# Shaping a minibinder for a halobacterial stress protein

A helix-borne phenylalanine, with an arginine one turn away, marks this site on a nucleotide-binding universal stress protein of the UspA family from Halobacteria.

Target sequence: MTLVVPYDNSELSKTALIRAAQFSTVFDQRVVAVSVVPRNNTTYARERDWIGSNERFDTEAVVTTLRESVAKIAPEATFDHISVGRDAPSGTIANKIRRFARQNDASIVFVGSENAGRIVGTLTVGSSVTTDRSYETMIIPHAKPVKIKELETALPTPPEIQ

Starting minibinder, 83 residues: HTSVDEAIDEIESSIEEMISDGESIEDILKEIKKAIRKIIRAENRILRNEDPAERRKKIYDLDEMMVFLIELYKELKKRKKKN

Modelled complex:
Amino acid sequence: MTLVVPYDNSELSKTALIRAAQFSTVFDQRVVAVSVVPRNNTTYARERDWIGSNERFDTEAVVTTLRESVAKIAPEATFDHISVGRDAPSGTIANKIRRFARQNDASIVFVGSENAGRIVGTLTVGSSVTTDRSYETMIIPHAKPVKIKELETALPTPPEIQ
Amino acid sequence: HTSVDEAIDEIESSIEEMISDGESIEDILKEIKKAIRKIIRAENRILRNEDPAERRKKIYDLDEMMVFLIELYKELKKRKKKN
């Protein structure tokens, strides 16, 4: 079984990858990061810092950038990508992620999702992915707010382990 | 008080009792895994069913407990490995 992380270089997807890496030490499962890449969608890539503001879209360069970004955060994670058409609707992207999770025997999918308001728009892939019952879903709605050591000192009774 | 606060208190109390009672590190690790899964399911339920503005504190509190459990697991596993 695996821990699957849809990854797009956003702060929420980076937080999701960090959480998956932490969970891999607890559940002894591999982390698999997956990026869905809309071919030749320069605007989409620039918005996610996959390419510079003056760079042209090059799929191999984008994939390399994403793979390196994943490796910096979670060096033991594997990385895969799924190419889709430039203007692929969000429902197509979500279905690709769900199928990928099933094909990789996912136990948990870690989805970074901005919640800027109501349910509309900002959870494009998250809502569709979270309705699949073949795996558990962990939704990451915020960047990590507290360092782990600071959280331990704030709790009333950290265990006294000999 | 919310049911989230009660669930967090129950998880903390259960683990604290196991440690105080001298239960094995292996049994405590198993209970921590179980607690982490309960938190995942609770967060999932809240995110699907509650308004974003009203659920923010609940998700933050559960995430803090999650982080604590992950670090406790790592600490105990390190001690078991040395023994």

All structures and binding outcomes here are computed, not measured. Each design is compared with the reference, the best so far. Swaps and numbered helices belong to the binder; the residues they touch belong to the target.

## 1. Glu16→Ala/Leu47→Ile/Phe68→Trp/Ile70→Ser

Problem: Glu16 has no lasting contact, Leu47 touches Ile139, Phe68 touches Leu151, and Ile70 meets Gln22 and Phe23. Can I order this design without expecting to lose binding?

Solution: Yes, predicted binding holds steady, and the start remains the reference. Ile47 keeps Ile139, Trp68 moves to Ile148, and Ser70 retains Phe23. Preserved nonpolar contacts may explain the tolerance.

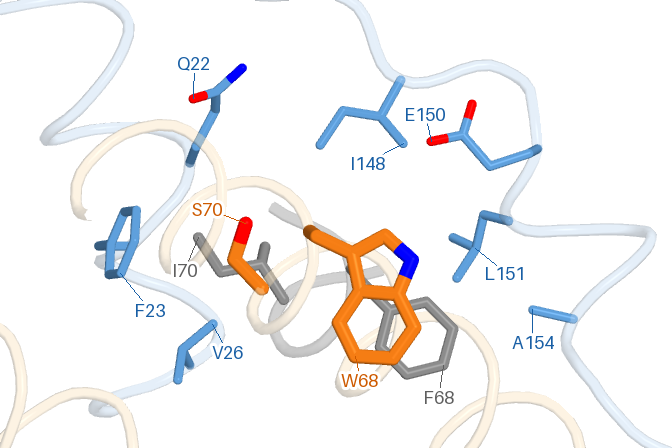
Phe68→Trp/Ile70→Ser near Gln22, Phe23, Ile148 and Leu151, with old side chains gray, new ones orange and target residues blue. Only one of the repeated predictions is pictured each time, with dashes for its possible hydrogen bonds; the text counts only contacts that most of the models share.

## 2. Ile40→Glu/Asn44→Ser

Problem: On helix 2, Ile40 rests against Phe23 and Asn44 hydrogen-bonds to Thr137's backbone. Is this variant predicted to retain less affinity?

Solution: Yes, it retains less, with no reliable placement. Burying a charge beside Phe23 is probably costly, though serine may also fall short of Thr137.

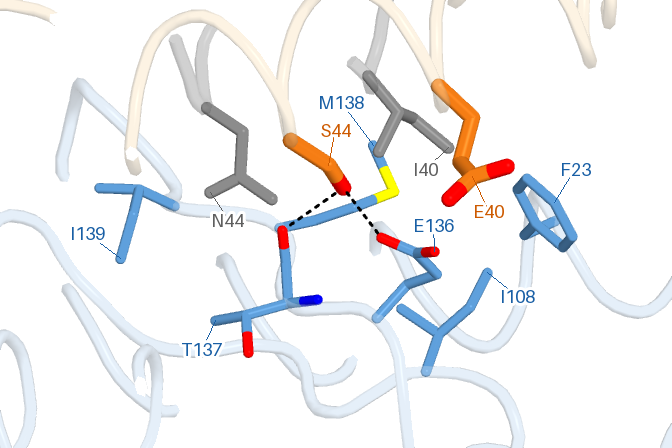
Ile40→Glu/Asn44→Ser near Phe23, Glu136 and Thr137.

## 3. Ile19→Leu/Arg41→Asn/Tyr73→Leu/Leu76→Phe

Problem: Arg41 forms a salt bridge with Glu136, and Tyr73 touches Val26 and hydrogen-bonds to its backbone. Ile19 and Leu76 lack stable partners. How does the computed favourability of binding change?

Solution: It goes down, and the binding mode becomes uncertain. Removing the bridge or the tyrosine could be responsible.

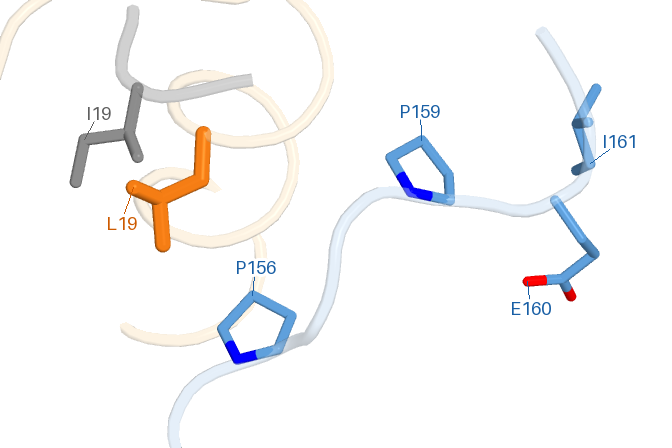
Ile19→Leu near Pro156, Pro159 and Ile161.

## 4. Ile19→Leu/Arg37→Glu/Tyr60→Phe/Tyr73→Leu

Problem: Arg37 lies against Phe27 and Tyr73 against Val26, while Ile19 and Tyr60 hold no partner. These swaps would impair predicted recognition. True?

Solution: True, and no dependable complex emerges. Leu19 and Leu73 recur from design 3, but reversing a charge on this acidic target is also suspect.

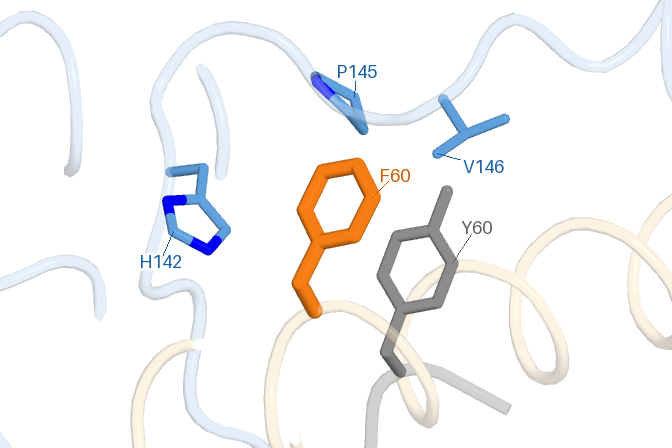
Tyr60→Phe near His142, Pro145 and Val146.

## 5. Arg37→Val/Leu47→Ile/Tyr73→Phe/Arg79→Val

Problem: Arg37 touches Phe27, Leu47 touches Ile139, Tyr73 engages Val26, and Arg79 is unengaged. Can I order this without expecting weaker binding?

Solution: Yes, modelled binding is about level. The binder shifts, Val37 grazes Phe27, and Ile47 adds Pro141. Phe73 still covers Val26, suggesting that the tyrosine's hydrogen bond is dispensable.

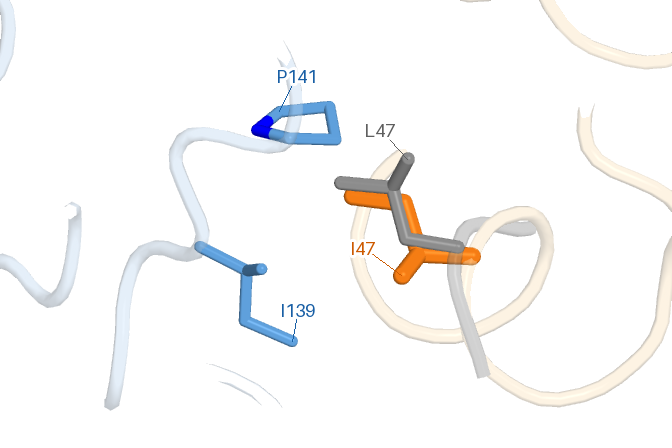
Leu47→Ile beside Ile139 and Pro141, with the old binder overlaid on the new pose.

## 6. Leu47→Phe

Problem: Leu47, on helix 2, leans on Ile139. Is the variant expected to retain less affinity?

Solution: No, about the same. Phe47 adds Ala116 and Val120, and the binder's Asn44 settles against Thr137. The ring evidently fits, but the extra contacts bring no clear gain.

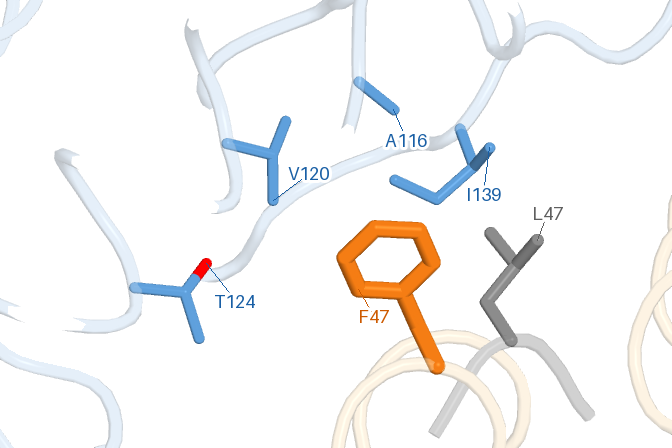
Leu47→Phe beside Ala116, Val120 and Ile139.

## 7. Ile19→Leu

Problem: Ile19, on helix 1, has no regular partner. How does this swap affect the predicted favourability of binding?

Solution: It is essentially unaffected. The binder shifts, and Leu19 also stays off the target. This swap alone therefore seems unlikely to explain designs 3 and 4.

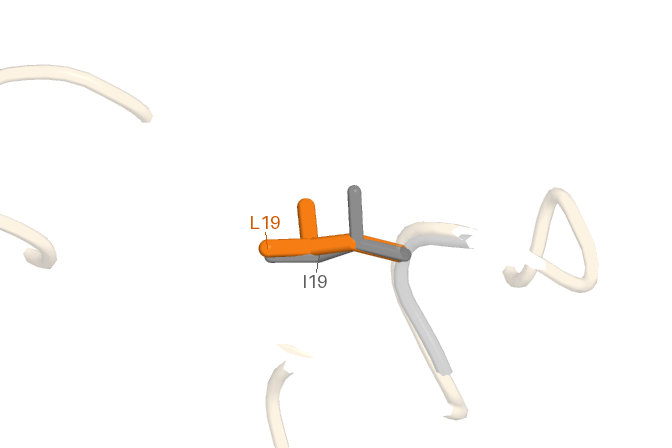
Ile19→Leu, with the old binder overlaid on the new pose and no target residue near enough to draw.

## 8. Arg48→Glu/Tyr60→Glu

Problem: Neither Arg48 on helix 2 nor Tyr60 on helix 3 consistently touches the target. These swaps would impair modelled recognition. True?

Solution: Not true; it stays steady. With a shift in position, Glu60 meets His142 and the binder's Glu71 reaches Leu151. The new charges probably remain exposed enough to be tolerated.

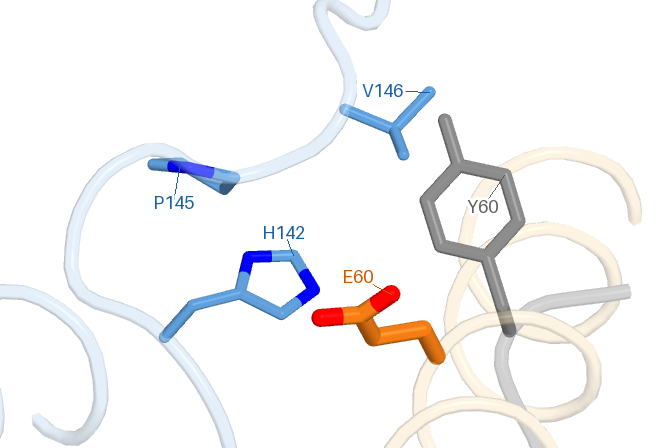
Tyr60→Glu near His142, Pro145 and Val146.

## 9. Glu12→Val/Leu47→Ser

Problem: Glu12, on helix 1, has no settled contact, and Leu47 covers Ile139. Can I order this without expecting to lose binding?

Solution: No, predicted binding drops, and the placement is unreliable. Small, polar serine probably covers Ile139 poorly, although Val12 may contribute.

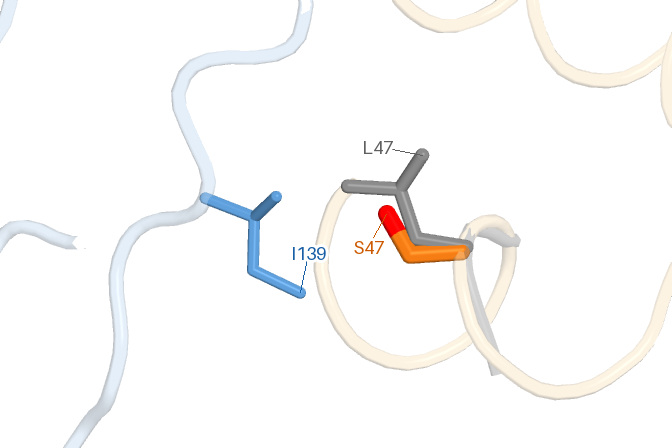
Leu47→Ser beside Ile139, with the variant overlaid on the earlier pose.

## 10. Ile40→Met/Leu47→Phe

Problem: Along helix 2, Ile40 touches Phe23 and Leu47 touches Ile139. Is this variant predicted to retain less affinity?

Solution: No, it holds far more and becomes the reference. The binder resettles with Met40 against Ile108, Glu136, Thr137 and Met138, and Phe47 against Ser113, Ala116, Gly117 and Ile139. Phe47 alone was neutral, so methionine appears decisive, perhaps in cooperation with it. Its long, flexible chain plausibly reaches strand surface that isoleucine cannot.

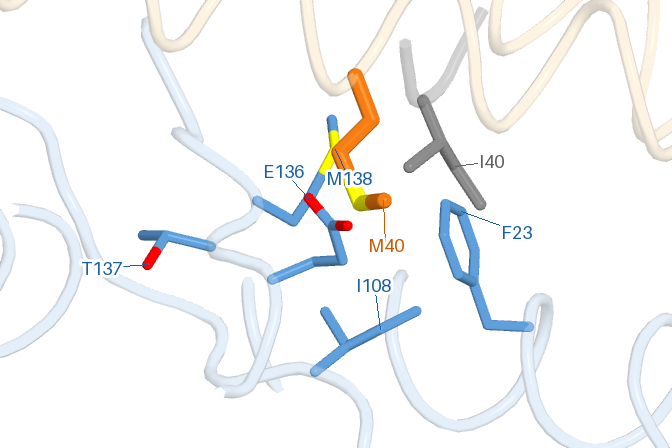
Ile40→Met among Phe23, Ile108, Glu136, Thr137 and Met138.

## 11. Glu16→Thr/Ile39→Thr

Problem: Glu16 on helix 1 and Ile39 on helix 2 lack persistent contacts. What happens to the computed favourability of binding?

Solution: It hardly changes. Neither threonine engages the target, which may explain why, although a shift brings the binder's Ile25, Tyr60 and Glu64 onto Ile161, Pro141 and Val146 respectively.

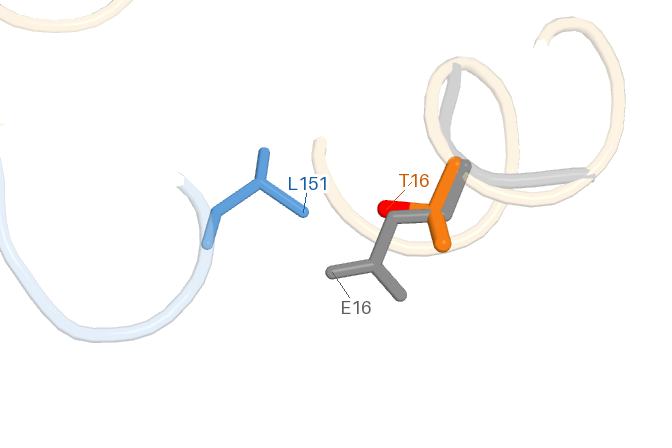
Glu16→Thr near Leu151, with the old binder overlaid on the new pose.

## 12. Asn44→Val

Problem: Asn44, on helix 2, hydrogen-bonds to Thr137's backbone. This swap would impair predicted recognition. True?

Solution: Not true; recognition improves, making this the reference. Val44 nestles against Thr137 and Ile139, and the shifted binder's Ile19 reaches Pro158. Nonpolar cover for this strand seems worth more than the hydrogen bond.

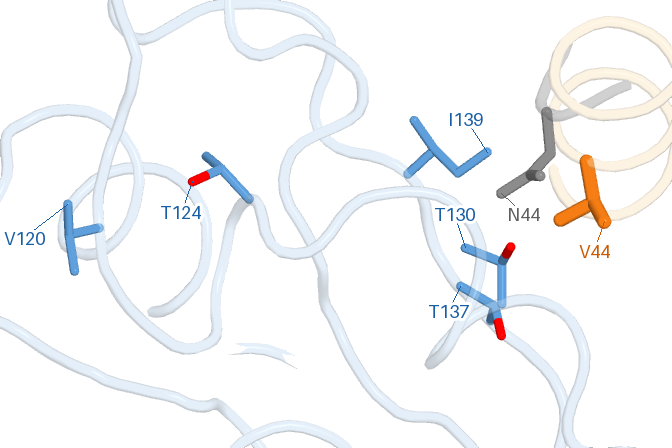
Asn44→Val beside Thr137 and Ile139.

## 13. Ile19→Phe/Ile25→Leu/Phe47→Thr/Asn83→Ser

Problem: Ile19 touches Pro158, Ile25 is unengaged, and Asn83 brushes Glu160. Phe47 meets Ser113, Gly126, Ser127 and Ile139. Can I order this without expecting weaker binding?

Solution: No, predicted binding falls. Thr47 touches only Ile139 and Pro141, and the other new residues find no partner. The binder shifts, gaining some contacts but losing others, including Val44's with Thr137. Losing the ring is a plausible, unisolated cause.

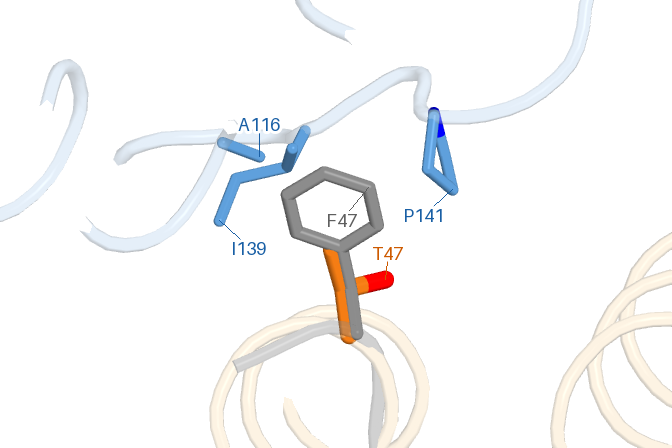
Phe47→Thr near Ala116, Ile139 and Pro141, with the old binder overlaid on the new pose.

## 14. Asp63→Tyr/Met66→Ile/Glu75→Val/Arg79→Lys

Problem: On helix 3, Asp63 forms a salt bridge with Arg19 and touches Pro141. Met66 meets Phe23 and Met138, Glu75 grazes Leu151, and Arg79 is free. Is this variant expected to retain less affinity?

Solution: No, it holds more and becomes the reference. Tyr63 hydrogen-bonds to Arg19 and lies against it, Met138, Ile140, Pro141 and His142. Ile66 keeps methionine's partners, while Val75 and Lys79 skim Leu155. The binder shifts, and its Glu43 hydrogen-bonds to Ile139's backbone. Tyrosine's mix of packing and polarity may drive the gain, but no variant isolates it.

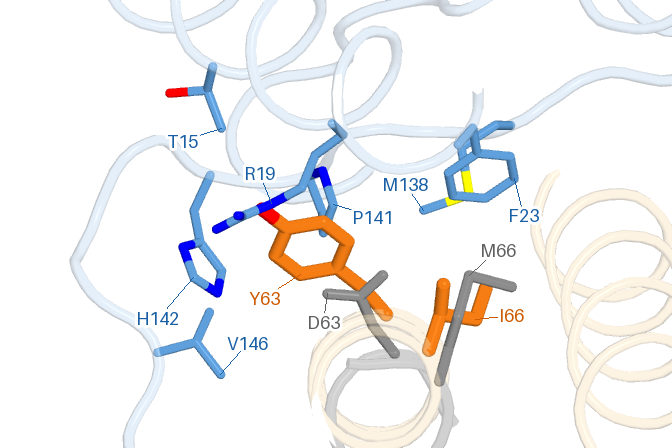
Asp63→Tyr/Met66→Ile among Arg19, Phe23, Met138, Pro141 and His142.

## 15. Lys33→Asp

Problem: Lys33, on helix 2, lies across Val26 and Phe27. How does the modelled favourability of binding respond?

Solution: It stays about the same. Asp33 only brushes Phe27, and the binder's Ile36 and Arg37 lose that ring. Its Ile70 and Tyr73 pick it up, perhaps compensating.

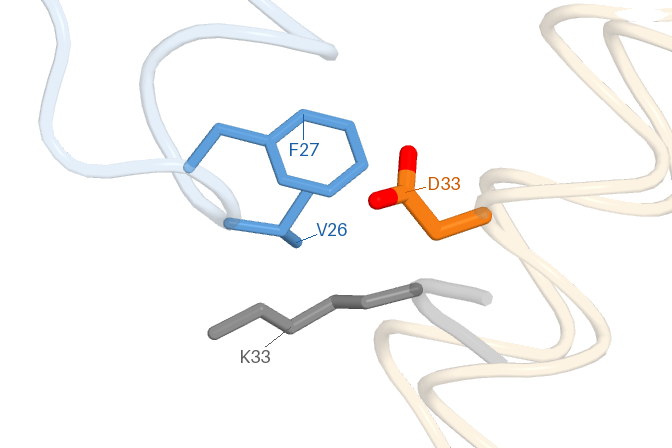
Lys33→Asp beside Val26 and Phe27.

## 16. Glu43→Lys/Val67→Tyr/Tyr73→Gln/Val75→Ile

Problem: Glu43 bonds to Ile139's backbone, Val67 touches Arg19 and Val146, Tyr73 touches Val26, and Val75 skims Leu151 and Leu155. These swaps would impair predicted recognition. True?

Solution: True, severely, leaving no credible binding mode. Lysine cannot accept a backbone hydrogen bond, tyrosine may crowd valine's space, and glutamine removes a ring. Any could contribute.

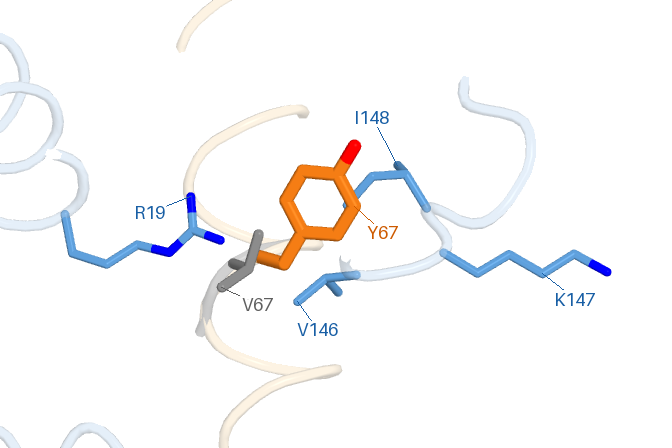
Val67→Tyr near Arg19, Val146 and Ile148, with the variant overlaid on the earlier pose.

## 17. Met40→Phe/Glu43→Arg/Glu64→Lys/Glu71→Ala

Problem: Met40 touches Phe23, Ile108 and Met138. Glu43, Glu64 and Glu71 hydrogen-bond to Ile139, His142 and Gln22 respectively. Can I order this without expecting to lose binding?

Solution: No, predicted binding drops sharply, and the placement is doubtful. A rigid ring may not fit methionine's space, and the glutamates' hydrogen bonds are probably lost too.

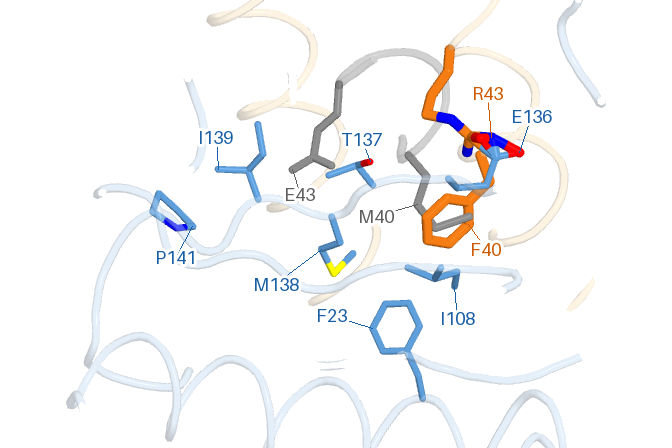
Met40→Phe/Glu43→Arg near Phe23, Ile108, Met138 and Ile139.

## 18. Arg56→Gln

Problem: Arg56, on helix 3, has no lasting partner. Is this variant predicted to retain less affinity?

Solution: No, about the same, probably because Gln56 also stays clear of the target. Elsewhere, the binder's Val44 gains Ile139 while its Glu71 loses the bond to Gln22.

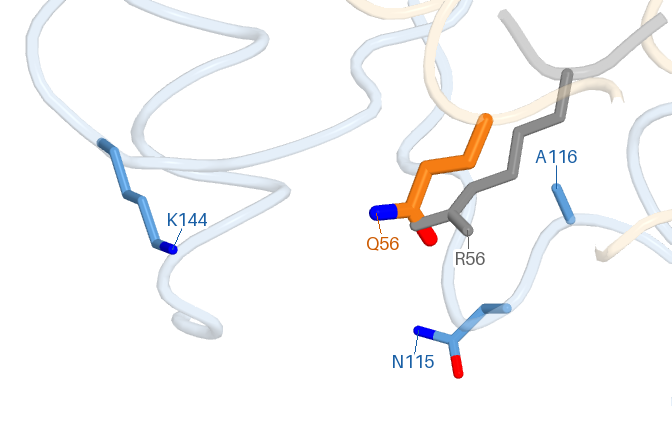
Arg56→Gln near Asn115, Ala116 and Lys144.

## What this target wants

Design 14 is the best overall, predicted to bind far better than the start, with a confidently modelled interface. It carries Ile40→Met/Asn44→Val/Leu47→Phe/Asp63→Tyr/Met66→Ile/Glu75→Val/Arg79→Lys.

Final sequence: HTSVDEAIDEIESSIEEMISDGESIEDILKEIKKAIRKIMRAEVRIFRNEDPAERRKKIYDLYEMIVFLIELYKVLKKKKKKN

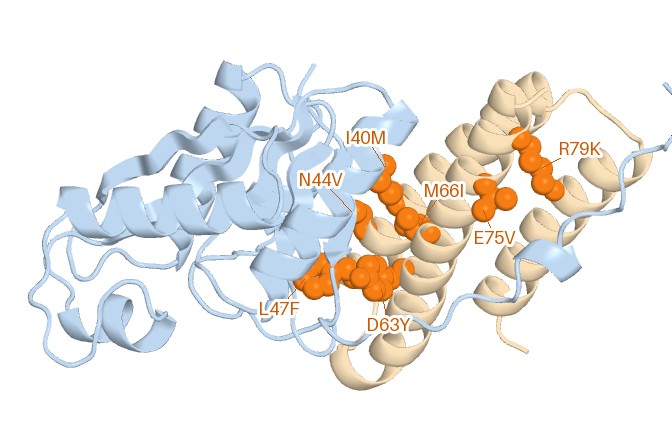
The final complex, with the target pale blue, the binder pale orange and side chains that differ from the start as orange spheres.

On helix 2, the predictions favor flexible methionine at 40 between Phe23, Ile108 and Met138, nonpolar valine at 44 on Thr137, and a sizeable hydrophobic residue at 47 over Ile139. On helix 3, they favor tyrosine at 63 beside Arg19, nonpolar residues at 66 and 67 against Phe23 and Val146, and a ring at 73 on Val26. The best model also uses the binder's Glu43 to bond to Ile139's backbone, and its Arg37 and Arg41 to pair with Glu136.

Binder positions 16, 33 and 56 appear tolerant. The predictions argue against glutamate or phenylalanine at 40, positive charge at 43, small polar residues at 47, and losing the ring at 73, though each warning comes from designs with several swaps.